Reading an antibody interface with ribosomal protein uL23

The starting design is an antibody Fv modelled against large ribosomal subunit protein uL23 from Candidatus Moranbacteria. Its heavy chain sits mainly on charged target loops, while its light chain covers a helix and the loop residues nearby.

Target: MASENNLIAYKTIVEPWITEAATEMAALNKYVFKVFNEADKNQIKRAVEELYKVKAISVRTINVPGKKRARGKIVGRKAGYKKAIVTLKEGDSIDIFGNK

Starting design: VH: EVQLQESGPSLVKPSQTLSLTCSVTGDSVSDGRWSWIRKFPGNKLEYMGYIAFDGSTLYHPSLKSRISITRDTSKNQYYLQLNSVTTEDTATYYCASGNLSVWGAGTTVTVSS VL: DIVLTQSPATLSVTPGDSVSLSCRASQSIYSYLHWYQQKSHESPRLLIKYAKVLNSGIPSRFSGSGSGTDFTLSINSVETEDFGMYFCQQQFSGTYTFGGGTKLEIK

Predicted structure:
């Protein structure tokens, strides 16, 4: 049964950003997540700490705007999304697939 | 500067509980994760588990039935208990920071009758 | 579990030689791979983070490369202080695993 903190985390973090480029940031103790647009820095900080059992010292967010689409009969759209860059306390790290 | 130091008995009899202490200076066991690792004869390393800032733990699946990691935040220490030991638990035991960047000096524990 | 296979098990060299140590993962771990050195009677020392980033205070003769499943630790012009055990470790899964080690010894 999920705790209230776990429920808040599920409403905040969409998914970890797992790419080779994101791994370069991990060397700086920074981890990247896709988050819901409504999430603020404090919610993201608490969500990461609860989900991964680590201490976060700062959060930076980046809003990536959606892309415009051609007019006419072509319906093409790219929704924007929000990224979070979370810096961890020295001595902590996130094991992306270690939820055990 | 963060430093970790293991302490505990160097000899434990089979079927008993191995109990070790890690003393931390330069950082707080109330922050982040704190790990236990062991190295067997023959140079095989095994990650045993961690205790996190909120007291939650993660254990290696093969140890889950007999391992316990606890802490005392007032002493800035965390502990390893390993129940029902056998000679195959003979190893050098290390405490380390959660990301394994800082290690204690290690303590060798022999399990024999 | 993610298995890390290190080769060779032992590498005998003369100081001044350049060497490469291999670590192969049983599945892609991207670049979540670290390298440690352990000399006799010492604790492990972190050398390389995330496959290729030199840890603070580590001599530049050490370097790392690779991603995915194949990783290499290189030592350019081995010095006498470099002899000992070398281990790779993955951070991709919360049940971290280590390679079996490579012993670097004097010829």
């Amino acid at each position: 049964m999920a705790s209230e903190n776990n429920l808040i985390a599920y409403k905040t973090i969409v998914e970890p950003w797992i790419t080779e480029a994101a791994t370069e940031m991990a060397a700086l103790n920074k981890y990247v997540f896709k988050v819901f647009n409504e999430a603020d820095k404090n919610q993201i900080k608490r969500a990461v700490e609860e989900l991964y059992k680590v201490k976060a010292i700062s959060v930076r967010t980046i809003n990536v705007p959606g892309k415009k689409r051609a007019r006419g009969k072509i319906v093409g759209r790219k929704a924007g999304y929000k990224k979070a860059i979370v810096t961890l306390k020295e001595g902590d790290s996130i094991d992306i697939f270690g939820n055990k | 500067e963060v430093q970790l130091q293991e302490s505990g008995p160097s000899l434990v009899k089979p079927s008993q509980t191995l109990s070790l202490t890690c003393s931390v200076t330069g950082d707080s066991v109330s922050d982040g994760r704190w790990s236990w690792i062991r190295k067997f004869p023959g140079n095989k390393l095994e990650y045993m588990g961690y205790i996190a800032f909120d007291g939650s733990t993660l254990y290696h699946p093969s140890l889950k039935s007999r391992i316990s990691i606890t802490r005392d935040t007032s002493k800035n220490q965390y502990y390893l208990q390993l129940n029902s030991v056998t000679t195959e638990d003979t190893a050098t035991y290390y405490c380390a920071s959660g990301n394994l960047s800082v290690w204690g000096a290690g303590t060798t524990v022999t399990v024999s009758s | 579990d993610i298995v890390l296979t290190q080769s060779p098990a032992t590498l005998s060299v003369t100081p001044g030689d350049s060497v490469s140590l291999s670590c192969r993962a049983s599945q892609s771990i991207y670049s979540y791979l670290h390298w440690y050195q352990q000399k006799s009677h010492e604790s492990p020392r972190l050398l390389i983070k995330y496959a290729k980033v030199l840890n603070s205070g580590i001599p530049s003769r050490f370097s790392g490369s690779g991603s995915g499943t194949d990783f290499t630790l290189s030592i350019n012009s081995v010095e006498t202080e470099d002899f000992g055990m070398y281990f790779c470790q993955q951070q991709f899964s919360g049940t971290y695993t280590f390679g079996g080690g490579t012993k670097l010894e004097i010829k």

Numbering is sequential along each chain, and antibody residues are marked heavy or light. Heavy R33 forms a salt bridge with target D95, heavy F53 lies against target E49, K53 and V54, and light Q91 hydrogen-bonds to target Y31 and the I94 backbone. However believable they look, all structures and binding effects here are computed, not measured. Each mutant is built on and compared with the baseline, the best design so far.

What happens with heavy G32->V, light Y30->I and light Y50->F? They give a predicted gain and become the baseline. The valine fills space against target K89, G91 and D92, where glycine offered little. The isoleucine meets target T23 in place of I18, and the phenylalanine keeps target A26 and A27 but gives up a hydrogen bond to Y31. Better packing may outweigh that bond, though no mutation is isolated.

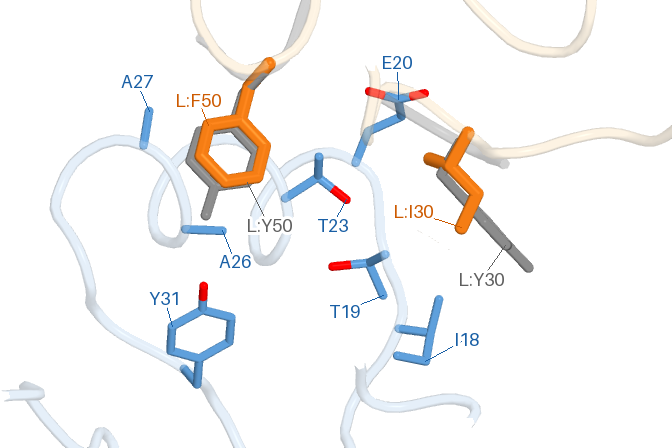
Light Y50->F and Y30->I near target I18, T23, A27 and Y31, with old side chains gray, new ones orange and target residues blue. Throughout, dashed lines are the polar contacts of just the one model drawn; the text counts only contacts that most of the models share.

How do heavy V32->R, light F50->Y and light T95->S fare? The result is a predicted loss. The arginine bonds to the target E90 backbone but brings positive charge close to K89, and repulsion may outweigh the tyrosine's restored bond to target Y31. The serine only grazes target N99.

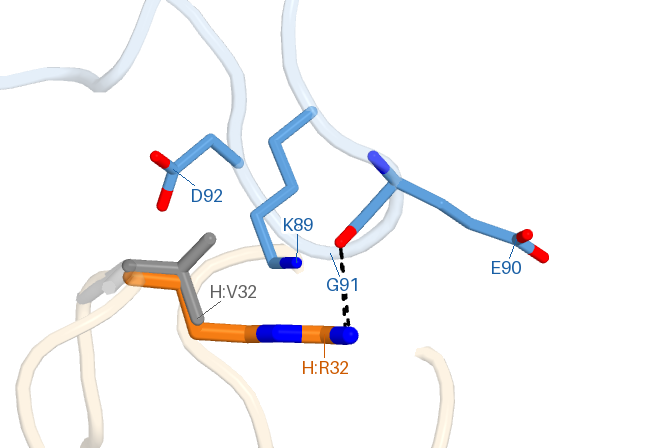
Heavy V32->R beside target K89, E90, G91 and D92.

What about heavy V32->G with light I30->N? A large predicted loss follows. Glycine surrenders the packing against target K89, G91 and D92, and asparagine loses the contact with target T23. Heavy D31 also loses its salt bridge to target K89. One or both hydrophobic side chains probably help seat the antibody.

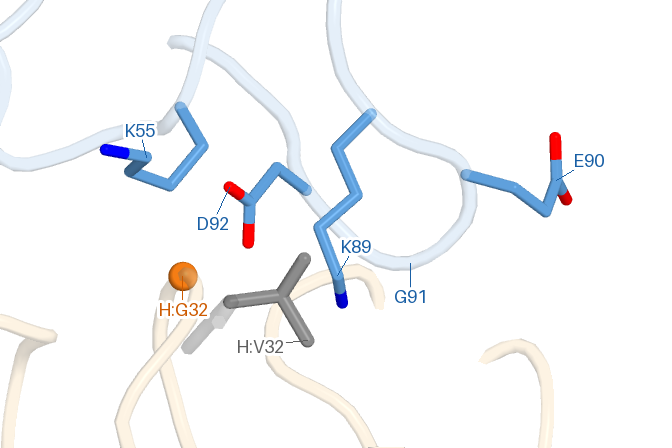
Heavy V32->G near target K55, K89 and D92.

What comes of heavy F53->H, heavy S56->R and light K49->L? This mutant shows a predicted loss. The smaller, more polar histidine no longer covers target E49 and K53, and heavy D54 loses its salt bridge to that lysine. The arginine's new bridge to target E50 apparently cannot compensate. The leucine makes no lasting contact.

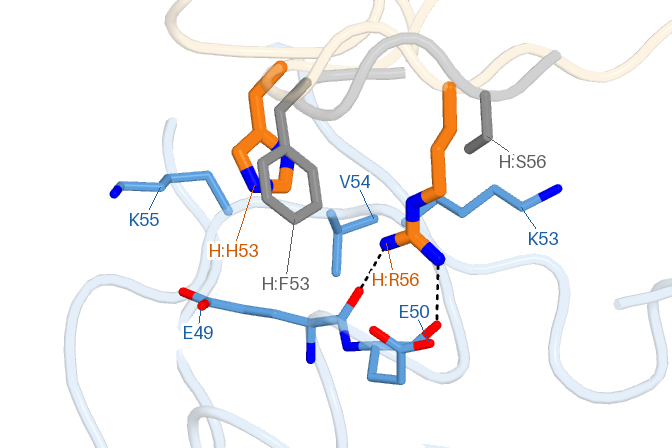
Heavy F53->H and S56->R around target E49, E50 and K53.

Suppose the mutations are heavy D31->P, heavy N99->R and light T95->Q: what then? The predicted loss is large. The mutant cannot be placed reliably, so its contacts are unknown. In the baseline, heavy D31 pairs with target K89 and heavy N99 bonds to target E90 and G91, so a disturbed grip on that loop is one possible cause.

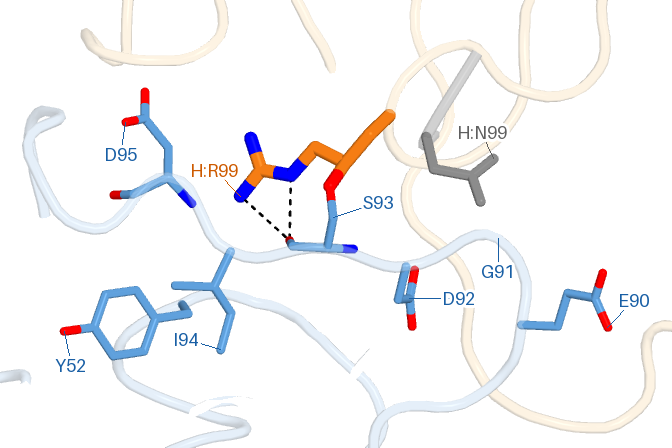
Heavy N99->R with target E90, G91 and D92.

How does binding respond to heavy D27->Q, heavy R33->M and light G94->R? There is a predicted loss. Methionine cannot reproduce the old arginine's salt bridge to target D95 or its bonds to the Y52, K53 and S93 backbones. The glutamine trades a bridge to target K89 for a backbone bond to E90. Light R94 does pair with target D95, seemingly without making up the difference.

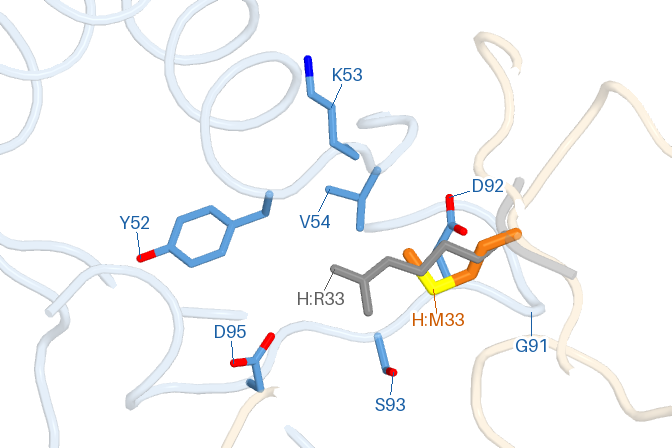
Heavy R33->M among target Y52, K53, S93 and D95.

What do heavy S56->V, light S31->D and light Q91->M do? They bring a large predicted loss, with no dependable model of the complex. Methionine lacks the amide with which light Q91 can bond to target Y31 and I94, a plausible cause that cannot be separated from the other mutations.

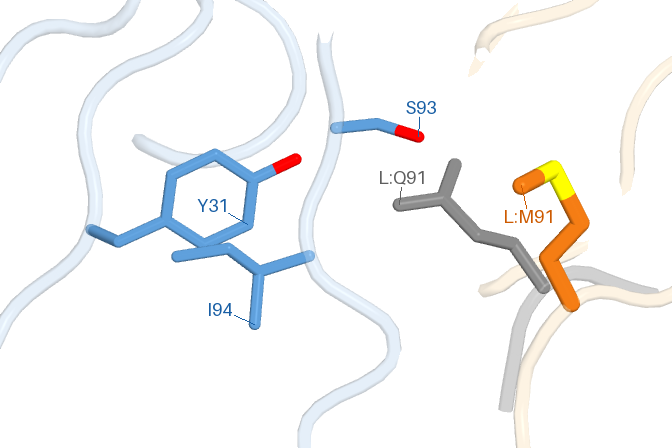
Light Q91->M with target Y31, S93 and I94.

Where do heavy F53->L and heavy L58->I lead? They lead to a large predicted loss. The new leucine retains target K53, V54 and K55 but falls short of E49, while the isoleucine gains contact with target N99. Heavy R33 also loses its hold on target K53 and V54. The aromatic ring may help organize this patch, though these modest shifts hardly explain the size of the loss.

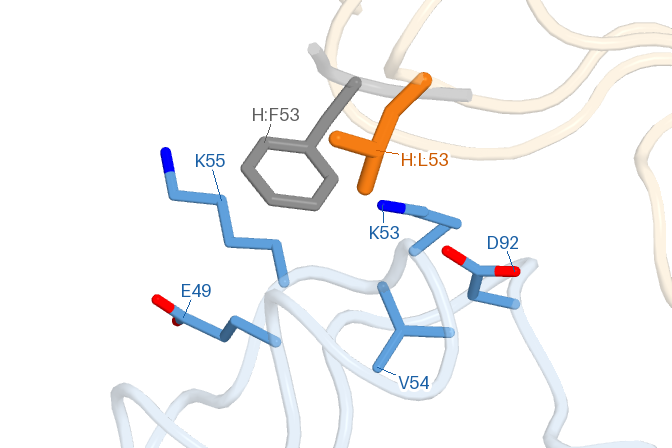
Heavy F53->L near target E49, K53, V54 and K55.

What is the effect of heavy R33->T with light F92->W? The pair produces a large predicted loss. Threonine bonds to target K53 and D92 but is short and uncharged, and the D95 salt bridge disappears. The tryptophan adds contacts with target I18 and I96, apparently too little in exchange.

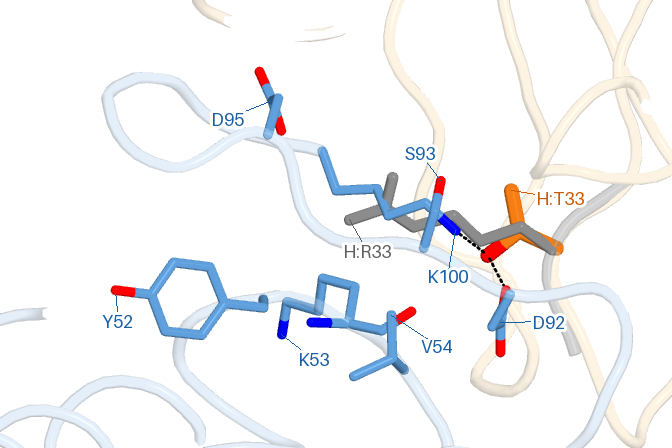
Heavy R33->T with target K53, D92 and D95.

How about heavy Y50->E and light S31->N? The outcome is a predicted loss. Neither position has much target contact before or after, so the cause may be indirect. Heavy R33 shifts toward target D92 and away from Y52, K53 and V54, perhaps in response to the new negative charge.

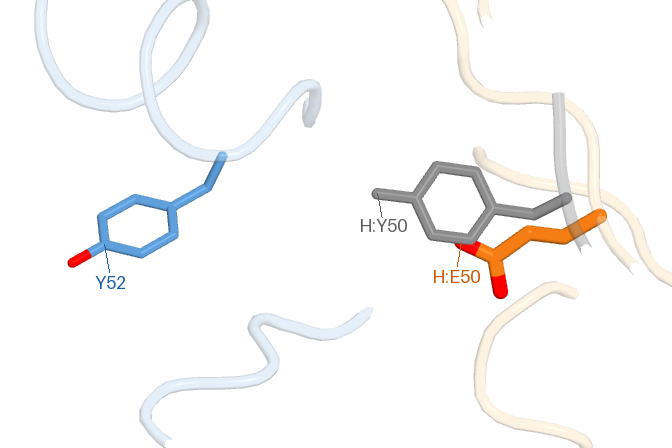
Heavy Y50->E and target Y52.

What follows from light I30->W, Y32->L and S93->K? Together they yield a predicted loss. The tryptophan spreads beyond target T23 onto I18, T19 and F97, the leucine keeps T23, and the lysine stays peripheral. Light V53 loses target A27, but the contacts offer no clear explanation.

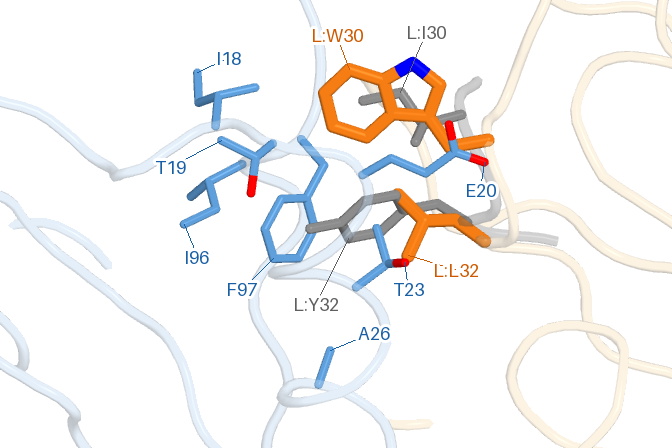
Light I30->W and Y32->L near target I18, T19, T23 and F97.

How do heavy F53->Y and light S93->D compare with the baseline? Predicted binding is about unchanged, and neither is kept. Tyrosine preserves the ring's packing and adds a bond to the target E49 backbone, while the aspartate only brushes the target. Packing lost by heavy S56 and light I30 may offset that bond.

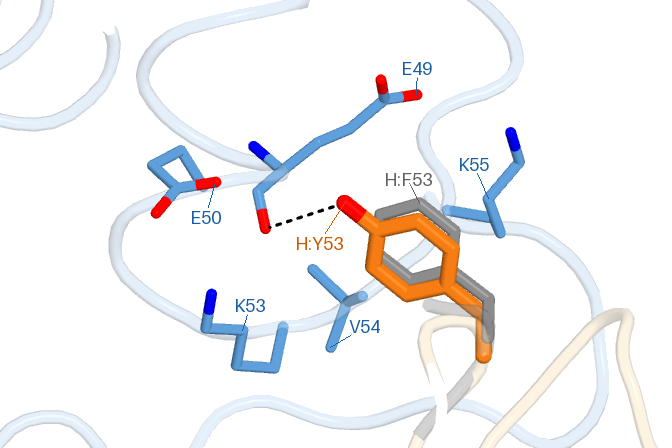
Heavy F53->Y beside target E49, K53, V54 and K55.

What results from heavy R33->Q, heavy L58->Y and light Y32->F? A predicted loss results. Glutamine keeps the backbone bonds to target Y52 and K53 but loses the S93 bond and the D95 salt bridge, suggesting that arginine's charge and reach matter. The new tyrosine finds no steady partner, and the light-chain ring shifts from target T23 to I96.

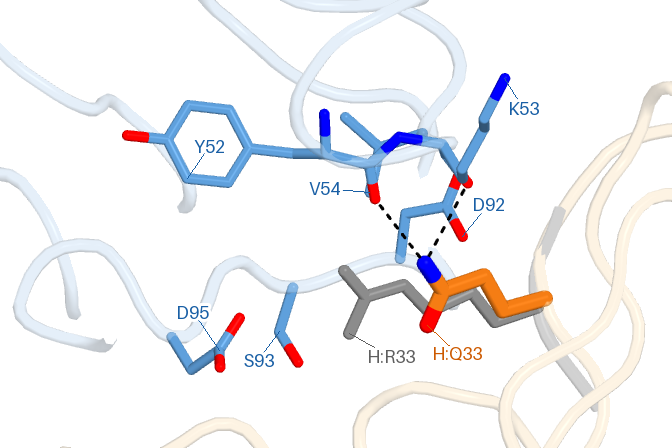
Heavy R33->Q among target Y52, K53 and D95.

What if heavy V32->H, heavy F53->A and light G94->T are combined? The mutant suffers a large predicted loss. It docks differently, with both heavy positions near target K100 and light T94 near target M1 and A2. Removing the valine and the ring together plausibly undoes the original seating.

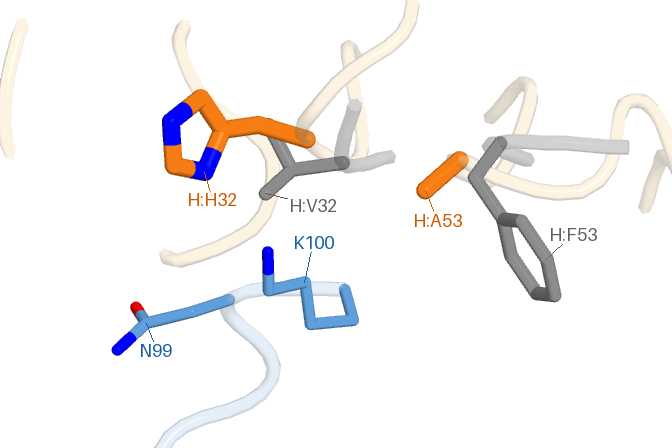
Heavy F53->A and V32->H near target N99 and K100, with the old binder laid onto the new pose.

How do heavy S97->W and light V53->F turn out? They deliver a predicted gain and join the baseline. Where serine scarcely reached target G91, tryptophan rests against E90 and G91. The phenylalanine keeps target A27 and extends to E24. Both rings seem to fill available space, though their separate contributions are unknown.

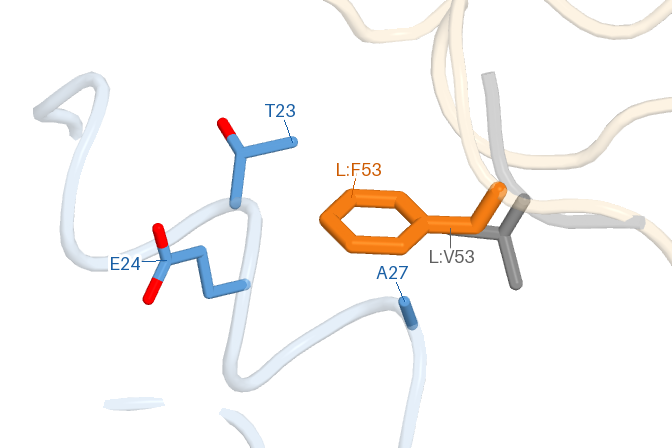
Light V53->F beside target T23, E24 and A27.

What happens with heavy F53->Y, light S31->R and light Y96->R? This is a predicted gain, and all three are kept. Light R31 turns a hydrogen bond with target E20 into a salt bridge, while light R96 keeps the bond to target S93 and adds a bridge to D95. Light K52 now pairs with target E24. The tyrosine again bonds to the target E49 backbone, but the earlier mutant carrying it was neutral, so charge matching is the likelier, unproven, explanation.

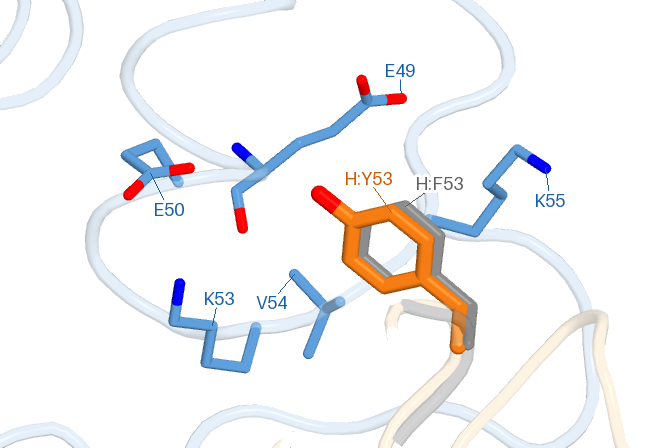
Heavy F53->Y with target E49, E50, K53, V54 and K55.

That mutant is the best design overall, with a large predicted gain over the start. It carries heavy G32->V, F53->Y and S97->W, and light Y30->I, S31->R, Y50->F, V53->F and Y96->R.

Final design: VH: EVQLQESGPSLVKPSQTLSLTCSVTGDSVSDVRWSWIRKFPGNKLEYMGYIAYDGSTLYHPSLKSRISITRDTSKNQYYLQLNSVTTEDTATYYCAWGNLSVWGAGTTVTVSS VL: DIVLTQSPATLSVTPGDSVSLSCRASQSIIRYLHWYQQKSHESPRLLIKFAKFLNSGIPSRFSGSGSGTDFTLSINSVETEDFGMYFCQQQFSGTRTFGGGTKLEIK

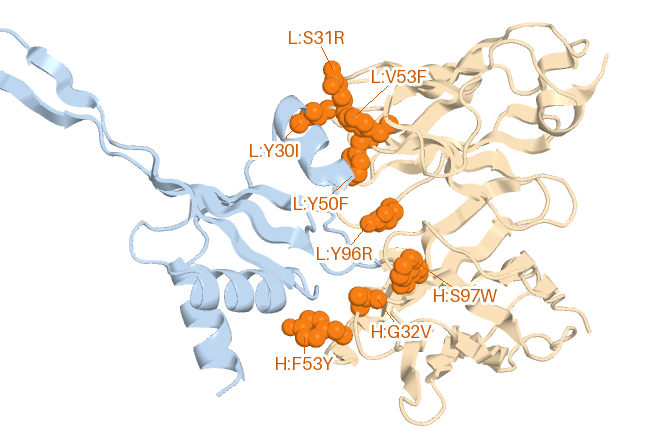
The whole final complex, with the target pale blue, the binder pale orange and side chains that differ from the start as orange spheres.

Because the mutations came in groups, preferences at single positions are inferences. On the heavy chain, the predictions favor arginine at 33 to link target D95 with nearby backbone, phenylalanine or tyrosine at 53 across target E49 and K53 to K55, and aspartate at 31, valine at 32 and tryptophan at 97 along target K89 to D92. On the light chain, they favor glutamine at 91 for hydrogen bonding, isoleucine at 30, aromatic rings at 32, 50 and 53 along the target helix, and arginines at 31 and 96 facing target E20 and D95. They argue against replacing heavy R33, shrinking the heavy 53 ring, placing positive charge beside target K89, or adding contacts at the expense of these anchors.